Reading a minibinder interface on a CdiI immunity protein

The surface this binder covers is mostly helical, with exposed tyrosines and an isoleucine set among acidic side chains, and a loop carrying tryptophan and proline along one edge. It belongs to a bacterial CdiI immunity protein domain-containing protein. The binder is a 65-residue minibinder that lays two helices against it.

Target sequence: MAEKSEKSDYQDLLEELDAYLSWPEGSPAVYNYYESYIALETRDELSKYRLTDELIELDKQIIRGLKKYTAEVNRKYVDDDPLEKWWWHLDKIQNGTYPPELLPDYLQVEYFKLHPHLKRP

Starting binder sequence: SQRKIFVQMLRRFRVVVGLFEFSPVRGEVERRLDRIFNRYKARYDSEEELERDIEEFFRFLEENA

This is the structural model for those sequences.
């Protein structure tokens, strides 16, 4: 009964996240702010599903192309989410203070590219 | 779901946001949108309540476009 809906919901969430990651900066700045929060909330919902190659690639895109407003949303609206939910801590990833050992292995590579001085765990 | 309804509102607004970028009512547009966003984060009591806020918001936009 719910299995068909779960698969459809997963694909919808992937498409939503991909769309938000593809949106250009340049809309009125206040608007990008709300979309950035929704993108990270979409990623939070995706954490309820198994990790797939498609999601891995989207996660890499989040790290490779950090948007200013995504990082600002994390600093402004998210206070005490568990560090294991790295997508709520993009400000720490951006400034290099996020513990690398809490990132999945596939994201650690991207993180060390941003901060070559960090020590691998 | 409330999330899908809110996302649809943002997509509707994006189509017309340029009309209000330099509008004298831009501040009020931003305040109204921010209020809906904060209520969404705290979760509305129902989808109907969220939908009413959204319709009121777009009615305001239509009246001030």
């Amino acid at each position: 009964m719910a299995e068909k809906s779960e698969k459809s919901d997963y694909q919808d969430l992937l498409e939503e996240l991909d769309a938000y990651l593809s949106w250009p900066e340049g809309s009125p700045a206040v608007y990008n702010y709300y979309e950035s929060y929704i993108a990270l909330e979409t990623r939070d919902e995706l954490s309820k599903y198994r990790l797939t190659d498609e999601l891995i690639e989207l996660d890499k895109q989040i790290i490779r192309g950090l948007k200013k407003y995504t990082a600002e949303v994390n600093r402004k609206y998210v206070d005490d989410d568990p560090l294991e939910k790295w997508w709520w801590h993009l400000d720490k990833i951006q400034n290099g203070t996020y513990p690398p050992e809490l990132l999945p292995d596939y994201l650690q590579v991207e993180y060390f590219k941003l901060h070559p001085h960090l020590k691998r765990p | 779901s409330q999330r899908k309804i809110f996302v649809q509102m943002l997509r509707r607004f994006r189509v017309v946001v340029g009309l209000f970028e330099f509008s004298p009512v831009r501040g009020e547009v931003e305040r109204r949108l921010d209020r809906i966003f904060n209520r969404y984060k705290a979760r509305y009591d129902s989808e109907e309540e969220l939908e009413r806020d959204i319709e009121e918001f777009f009615r305001f936009l239509e009246e001030n476009a």

Every structure and effect described here is computed, and none has been confirmed by experiment. Each mutant is made from the incumbent, meaning the best design so far, and is compared with it. Changes are always in the binder, and I label the target's residues as they come up.

1. Arg26Ile is predicted to be neutral for binding. Arg26, in the binder's second helix, only grazes the target's Pro28, and isoleucine has a similarly faint contact with the target's Tyr31. Trading a long, charged side chain for a branched hydrocarbon probably matters little because neither is much engaged. The starting design remains the incumbent.

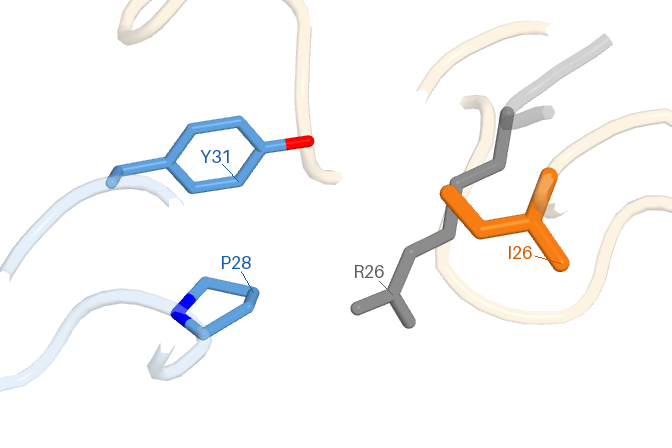
Arg26Ile, with the old side chain in gray, the new one in orange, and the target's Pro28 and Tyr31 in blue. Only one of the repeated predictions is pictured each time, with dashes for its possible hydrogen bonds; some don't hold up in repeat predictions, and the text doesn't count them.

2. The way I read the prediction, Val7Ser is a gain for binding. Val7, in the first helix, rests against the target's Tyr20. Serine keeps that contact and adds a hydrogen bond to the same tyrosine. Two properties change together here, since serine is both more polar and smaller than valine, and either could account for the gain. Ser7 is carried forward.

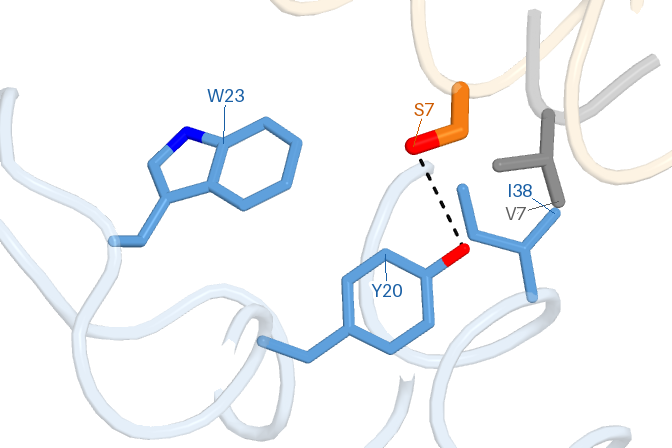
Val7Ser beside the target's Tyr20, Trp23 and Ile38.

3. Predicted affinity after Arg3Asn stands far below that of the incumbent. Arg3, near the start of the first helix, forms a salt bridge with the target's Glu16, leans on its Ile38 and hydrogen-bonds to its Thr42. The mutant cannot be placed on the target with confidence, so there are no new contacts to compare. Asparagine is short and uncharged, and I infer that it lacks both the reach and the charge this acidic patch calls for. Arg3 stays.

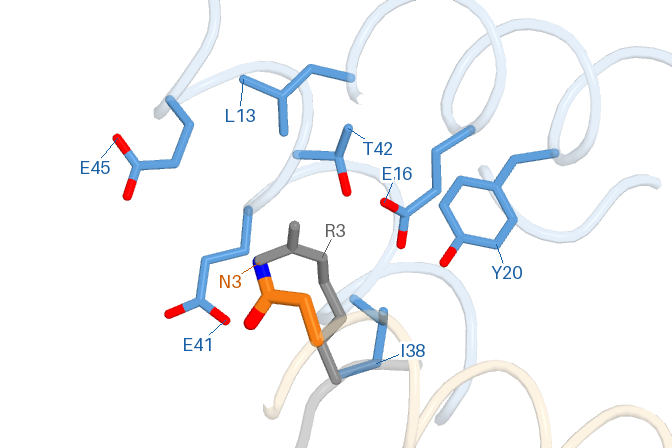
Arg3Asn among target residues including Glu16, Ile38, Glu41, Thr42 and Glu45.

4. The computed effect of Ser7Ala together with Val17Glu, judged against the incumbent, is an improvement in binding. Alanine gives up the hydrogen bond to the target's Tyr20 but still sits against the ring. Position 17, farther along the first helix, has no consistent target contact as either valine or glutamate. Elsewhere, the binder's Arg3 now packs against the target's Thr42, and its Lys4 against the target's Glu16. The credit cannot be divided between the two changes, though this design evidently manages without the serine hydroxyl. Both are kept.

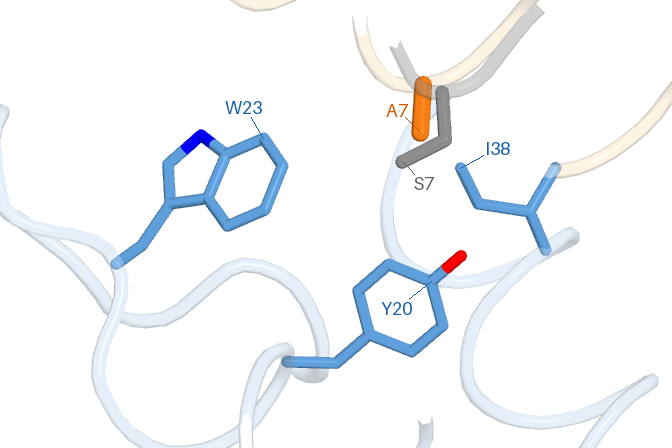
Ser7Ala with the target's Tyr20, Trp23 and Ile38.

5. Lys41Arg makes predicted binding stronger. Lys41, in the second helix, lies against the target's Tyr37 and Tyr77. Arginine keeps both contacts and adds a hydrogen bond to the backbone of that Tyr77. Its flat guanidinium group suits aromatic neighbors and offers more donors than a lysine amine, which may explain the gain. The first helix also picks up contacts: Ala7 and Leu10 meet the target's Trp23, and Arg14 hydrogen-bonds to the backbone of the target's Pro24. This mutant becomes the incumbent.

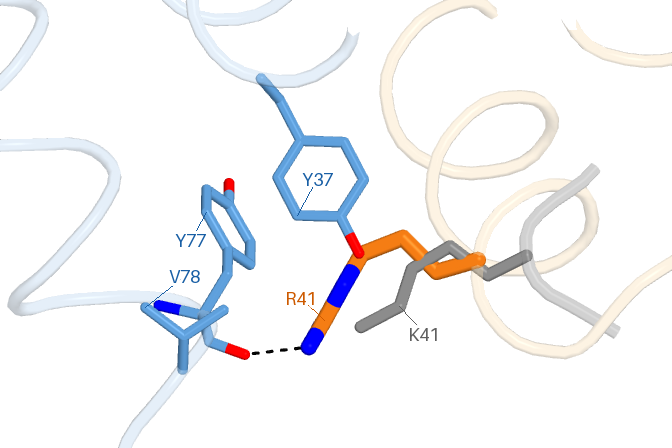
Lys41Arg next to the target's Tyr37, Tyr77 and Val78.

6. Ala7Val is predicted to be strongly unfavorable for binding. Alanine touches the target's Tyr20 and Trp23, whereas valine touches its Tyr20 and Ile38. The binder's Leu10 also loses the target's Trp23, and its Phe6 loses the target's Tyr34. A branched side chain seems to keep the helix from settling closely. Serine also outperformed valine here, so small size is the simplest explanation that fits all three residues. Ala7 is retained.

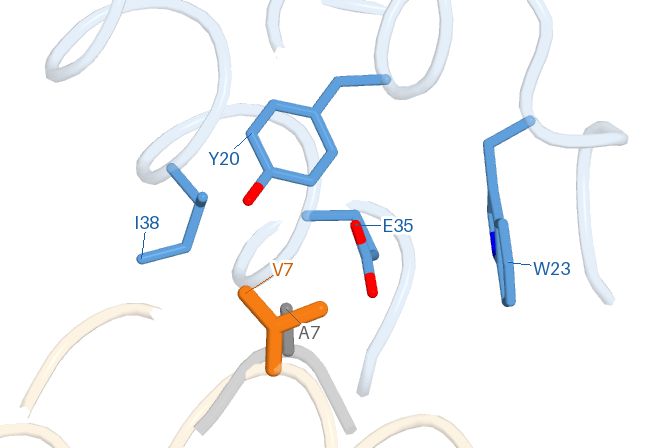
Ala7Val surrounded by the target's Tyr20, Trp23, Glu35 and Ile38.

7. As I see the model's result, Lys4Gly is a loss for binding. Lys4, in the first helix, lies along the target's Glu16, and glycine has no lasting contact with the target. The change removes a positive charge near an acidic surface and introduces a residue that tends to loosen helices. Either could contribute, and the incumbent keeps its lysine.

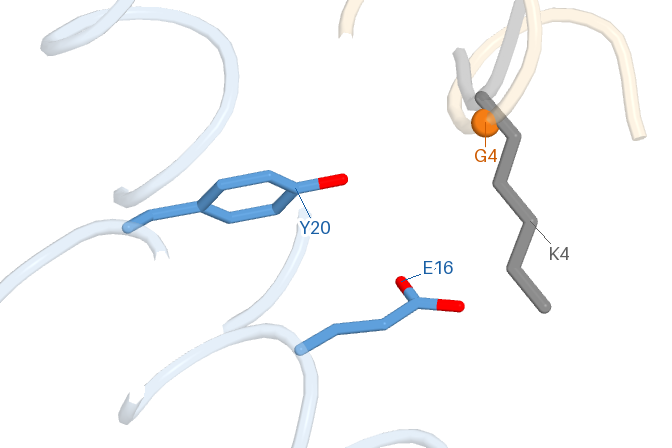
Lys4Gly near the target's Glu16 and Tyr20.

8. Computed affinity after Arg41Tyr falls well short of the incumbent's. Arginine lies against the target's Tyr37 and Tyr77 and bonds to the backbone of the latter, while the tyrosine mutant yields no reliable bound arrangement. An aromatic ring might look like a natural partner for two others. However, lysine and arginine both fit here, which suggests a need for a flexible, positively charged side chain. The change is dropped.

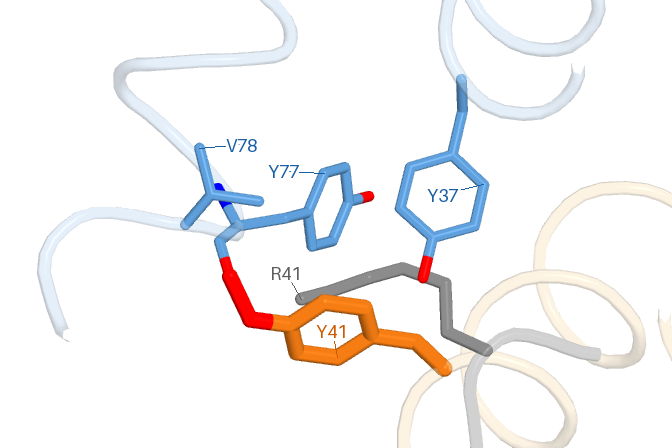
Arg41Tyr with the target's Tyr37, Tyr77 and Val78.

9. For Tyr40Trp, the predicted effect on binding is a large reduction. Tyr40, in the second helix, packs against the target's Ile38 and Glu41 and hydrogen-bonds to that glutamate. With tryptophan, the position of the binder becomes uncertain. The indole is bulkier and holds its donor in a different place, so it plausibly cannot reproduce the tyrosine's combination of fit and bonding. Tyr40 stays.

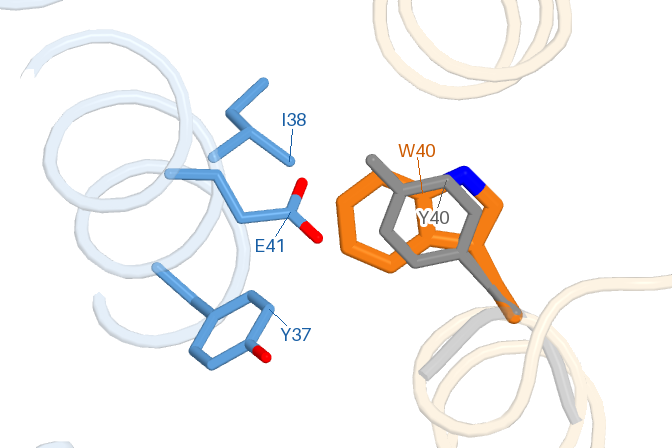
Tyr40Trp, laid onto the earlier design's pose, with the target's Tyr37, Ile38 and Glu41.

10. Asp34Leu weakens binding in the prediction. The binder's Asp34, in the second helix, hydrogen-bonds to the target's Tyr33, Tyr34 and Tyr77. Leucine makes only a packing contact with the target's Tyr34. The binder's Ala7 and Leu10 also lose the target's Trp23, and the salt bridge from its Arg43 to the target's Glu41 disappears. Tyrosines offer hydroxyls as well as rings, and this spot appears to favor a partner that accepts hydrogen bonds. Aspartate is kept.

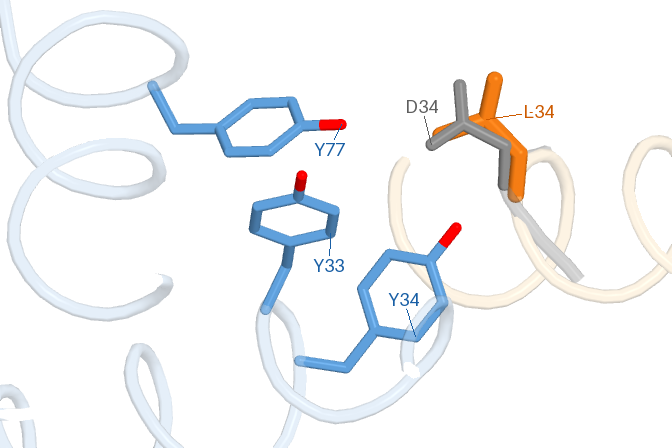
Asp34Leu facing the target's Tyr33, Tyr34 and Tyr77.

11. Val29Ile combined with Tyr40Phe is, by computation, highly unfavorable for binding. Val29, in the second helix, just brushes the target's Tyr31, and isoleucine holds no steady contact. Phe40 packs against the target's Tyr37 and Ile38 but has no hydroxyl to bond to its Glu41. In the first helix, Phe6 loses the target's Tyr34, and Ala7 loses the target's Tyr20 and Trp23. I suspect the missing hydroxyl, but with two changes at once the cause is not isolated. Neither is carried forward.

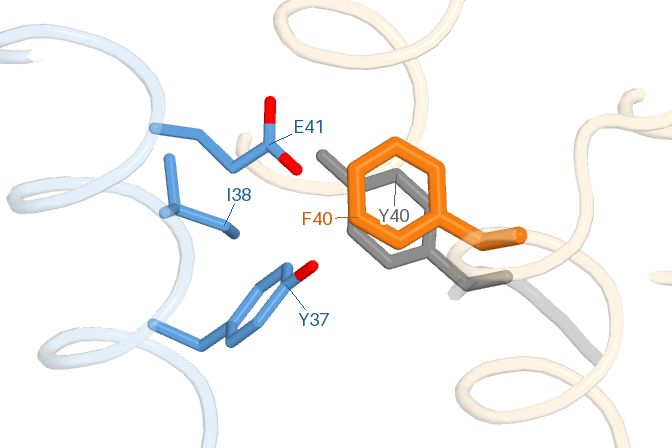
Tyr40Phe beside the target's Tyr37, Ile38 and Glu41.

12. I read Leu10Gln as a large predicted loss for binding. Leu10 sits in the middle of the first helix's binding face, against the target's Trp23, Tyr34 and Glu35. The glutamine mutant gives no trustworthy model of the complex. A likely reason is that a polar amide must shed water to enter this largely aromatic pocket and gets little in return. Leu10 remains.

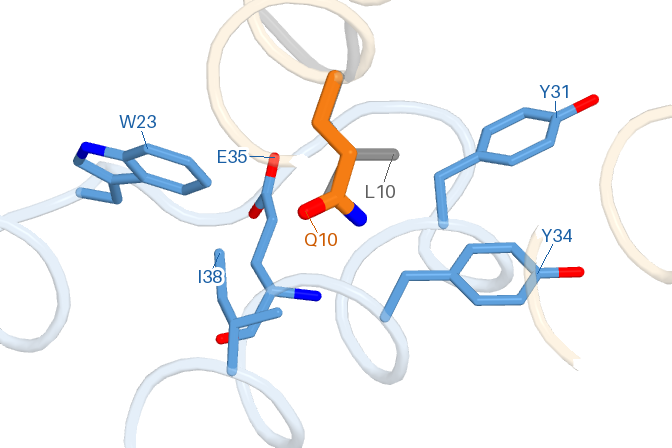
Leu10Gln, laid onto the earlier design's pose, with the target's Trp23, Tyr31, Tyr34, Glu35 and Ile38.

13. With both Phe37Met and Arg41Met, expected affinity lies far below the incumbent's. Phe37, in the second helix, nestles among the target's Tyr34, Tyr37 and Tyr77, and Arg41 shares the last two. The double mutant has no confidently predicted placement. Methionine supplies neither the ring of one residue nor the charge and hydrogen bonding of the other, but we cannot tell which loss matters more. Both changes are discarded.

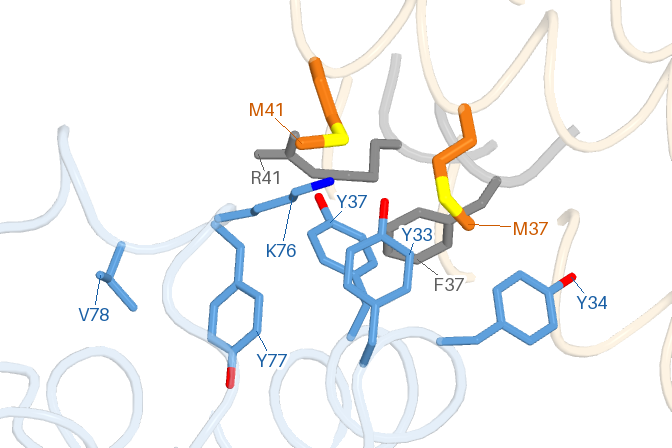
Phe37Met and Arg41Met among target residues including Tyr33, Tyr34, Tyr37 and Tyr77.

14. The modelled effect of Lys4Arg, set against the incumbent, is a reduction in binding. Arginine turns lysine's packing contact with the target's Glu16 into a salt bridge, and the binder's Arg14 gains a contact with the target's Trp23. Meanwhile, Ala7 and Leu10 lose that tryptophan, and Phe6 loses the target's Tyr34. The new salt bridge may come at the price of poorer seating for the whole helix. With glycine also worse, Lys4 stays.

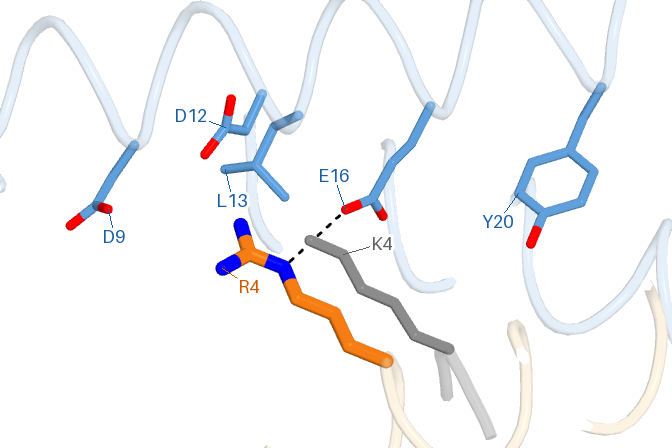
Lys4Arg near the target's Asp9, Asp12, Leu13, Glu16 and Tyr20.

15. Val29Ala makes essentially no difference to predicted binding. The valine's marginal contact with the target's Tyr31 goes, as does a backbone hydrogen bond between the binder's Asp34 and the target's Tyr34. Position 29 seems to lie at the fringe of the interface, though tolerating a smaller residue does not show that the earlier isoleucine was harmless. The incumbent is unchanged.

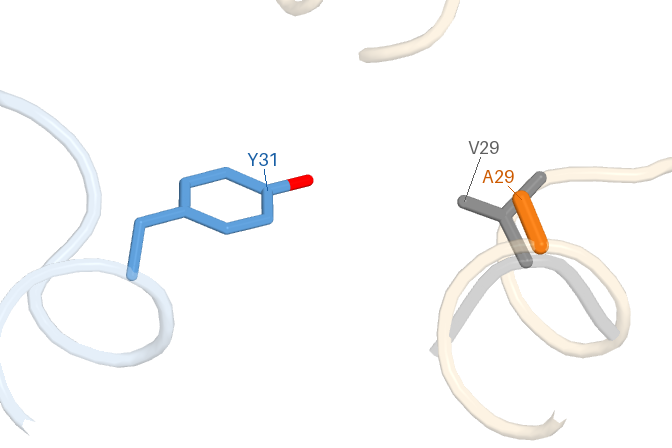
Val29Ala and the target's Tyr31.

16. Phe13Leu is predicted to be favorable for binding. Both side chains, in the first helix, pack against the target's Tyr31. With leucine, the binder's Glu17 also reaches that tyrosine, while its Asp34 loses the backbone hydrogen bond to the target's Tyr34. The smaller side chain may let this end of the helix approach more closely, but the contacts do not fully explain the gain. Leu13 is kept.

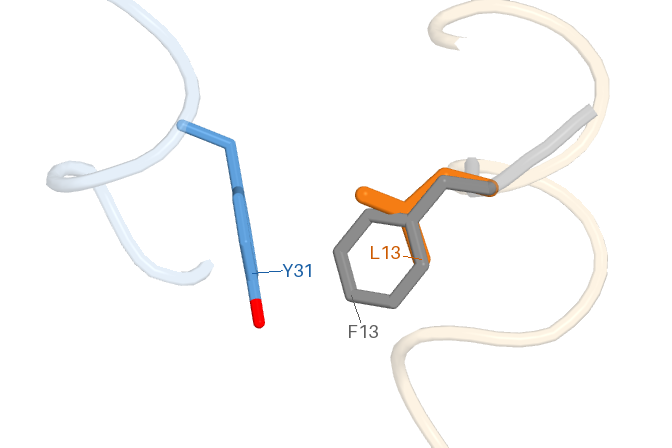
Phe13Leu against the target's Tyr31.

The best design overall is mutant 16, which differs from the start by Val7Ala, Phe13Leu, Val17Glu and Lys41Arg. Its interface is modelled with confidence, and its predicted binding is far better than that of the starting design.

Final binder sequence: SQRKIFAQMLRRLRVVEGLFEFSPVRGEVERRLDRIFNRYRARYDSEEELERDIEEFFRFLEENA

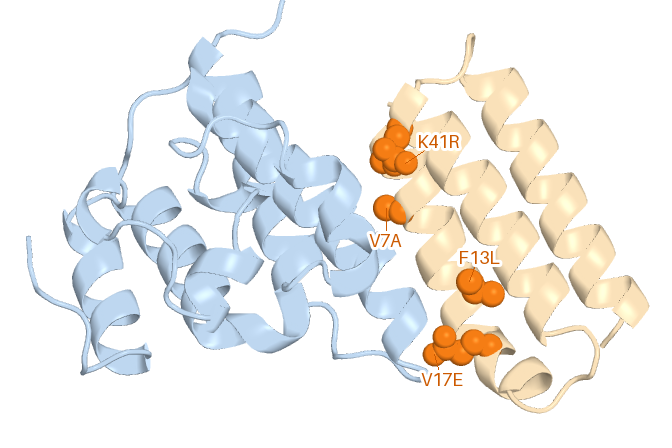
The whole final complex, with the target in pale blue, the binder in pale orange, and the side chains that differ from the start as orange spheres.

What does this target want from a binder? On the first helix, the predictions favor a long, positive side chain at position 3, where arginine in the final model pairs with the target's Glu16, Glu41 and Glu45. They favor lysine at 4, a small residue at 7 against the target's Tyr20 and Trp23, and leucine at 10 in the aromatic pocket. At 13, leucine is preferred to phenylalanine against the target's Tyr31. Glu17 shares that contact but was never tested alone.

On the second helix, they favor a hydrogen-bond acceptor at 34, tyrosine at 40 to meet the target's Glu41, and arginine at 41 against the target's Tyr37 and Tyr77. The arginine's backbone hydrogen bond is absent from the final model, so its fit against the rings may be the more durable feature. Phe37 is worth keeping for its aromatic contacts, although it was only changed as part of a pair. Positions 26 and 29 each tolerate a change without gaining from it.

The predictions argue against a short, neutral residue at 3, glycine or arginine at 4, branched bulk at 7, a polar amide at 10, a hydrocarbon at 34, and large replacement rings at 40 or 41. Across this surface, they favor side chains that let both helices sit close to the target's aromatic rings while keeping partners for its hydroxyls and carboxylates.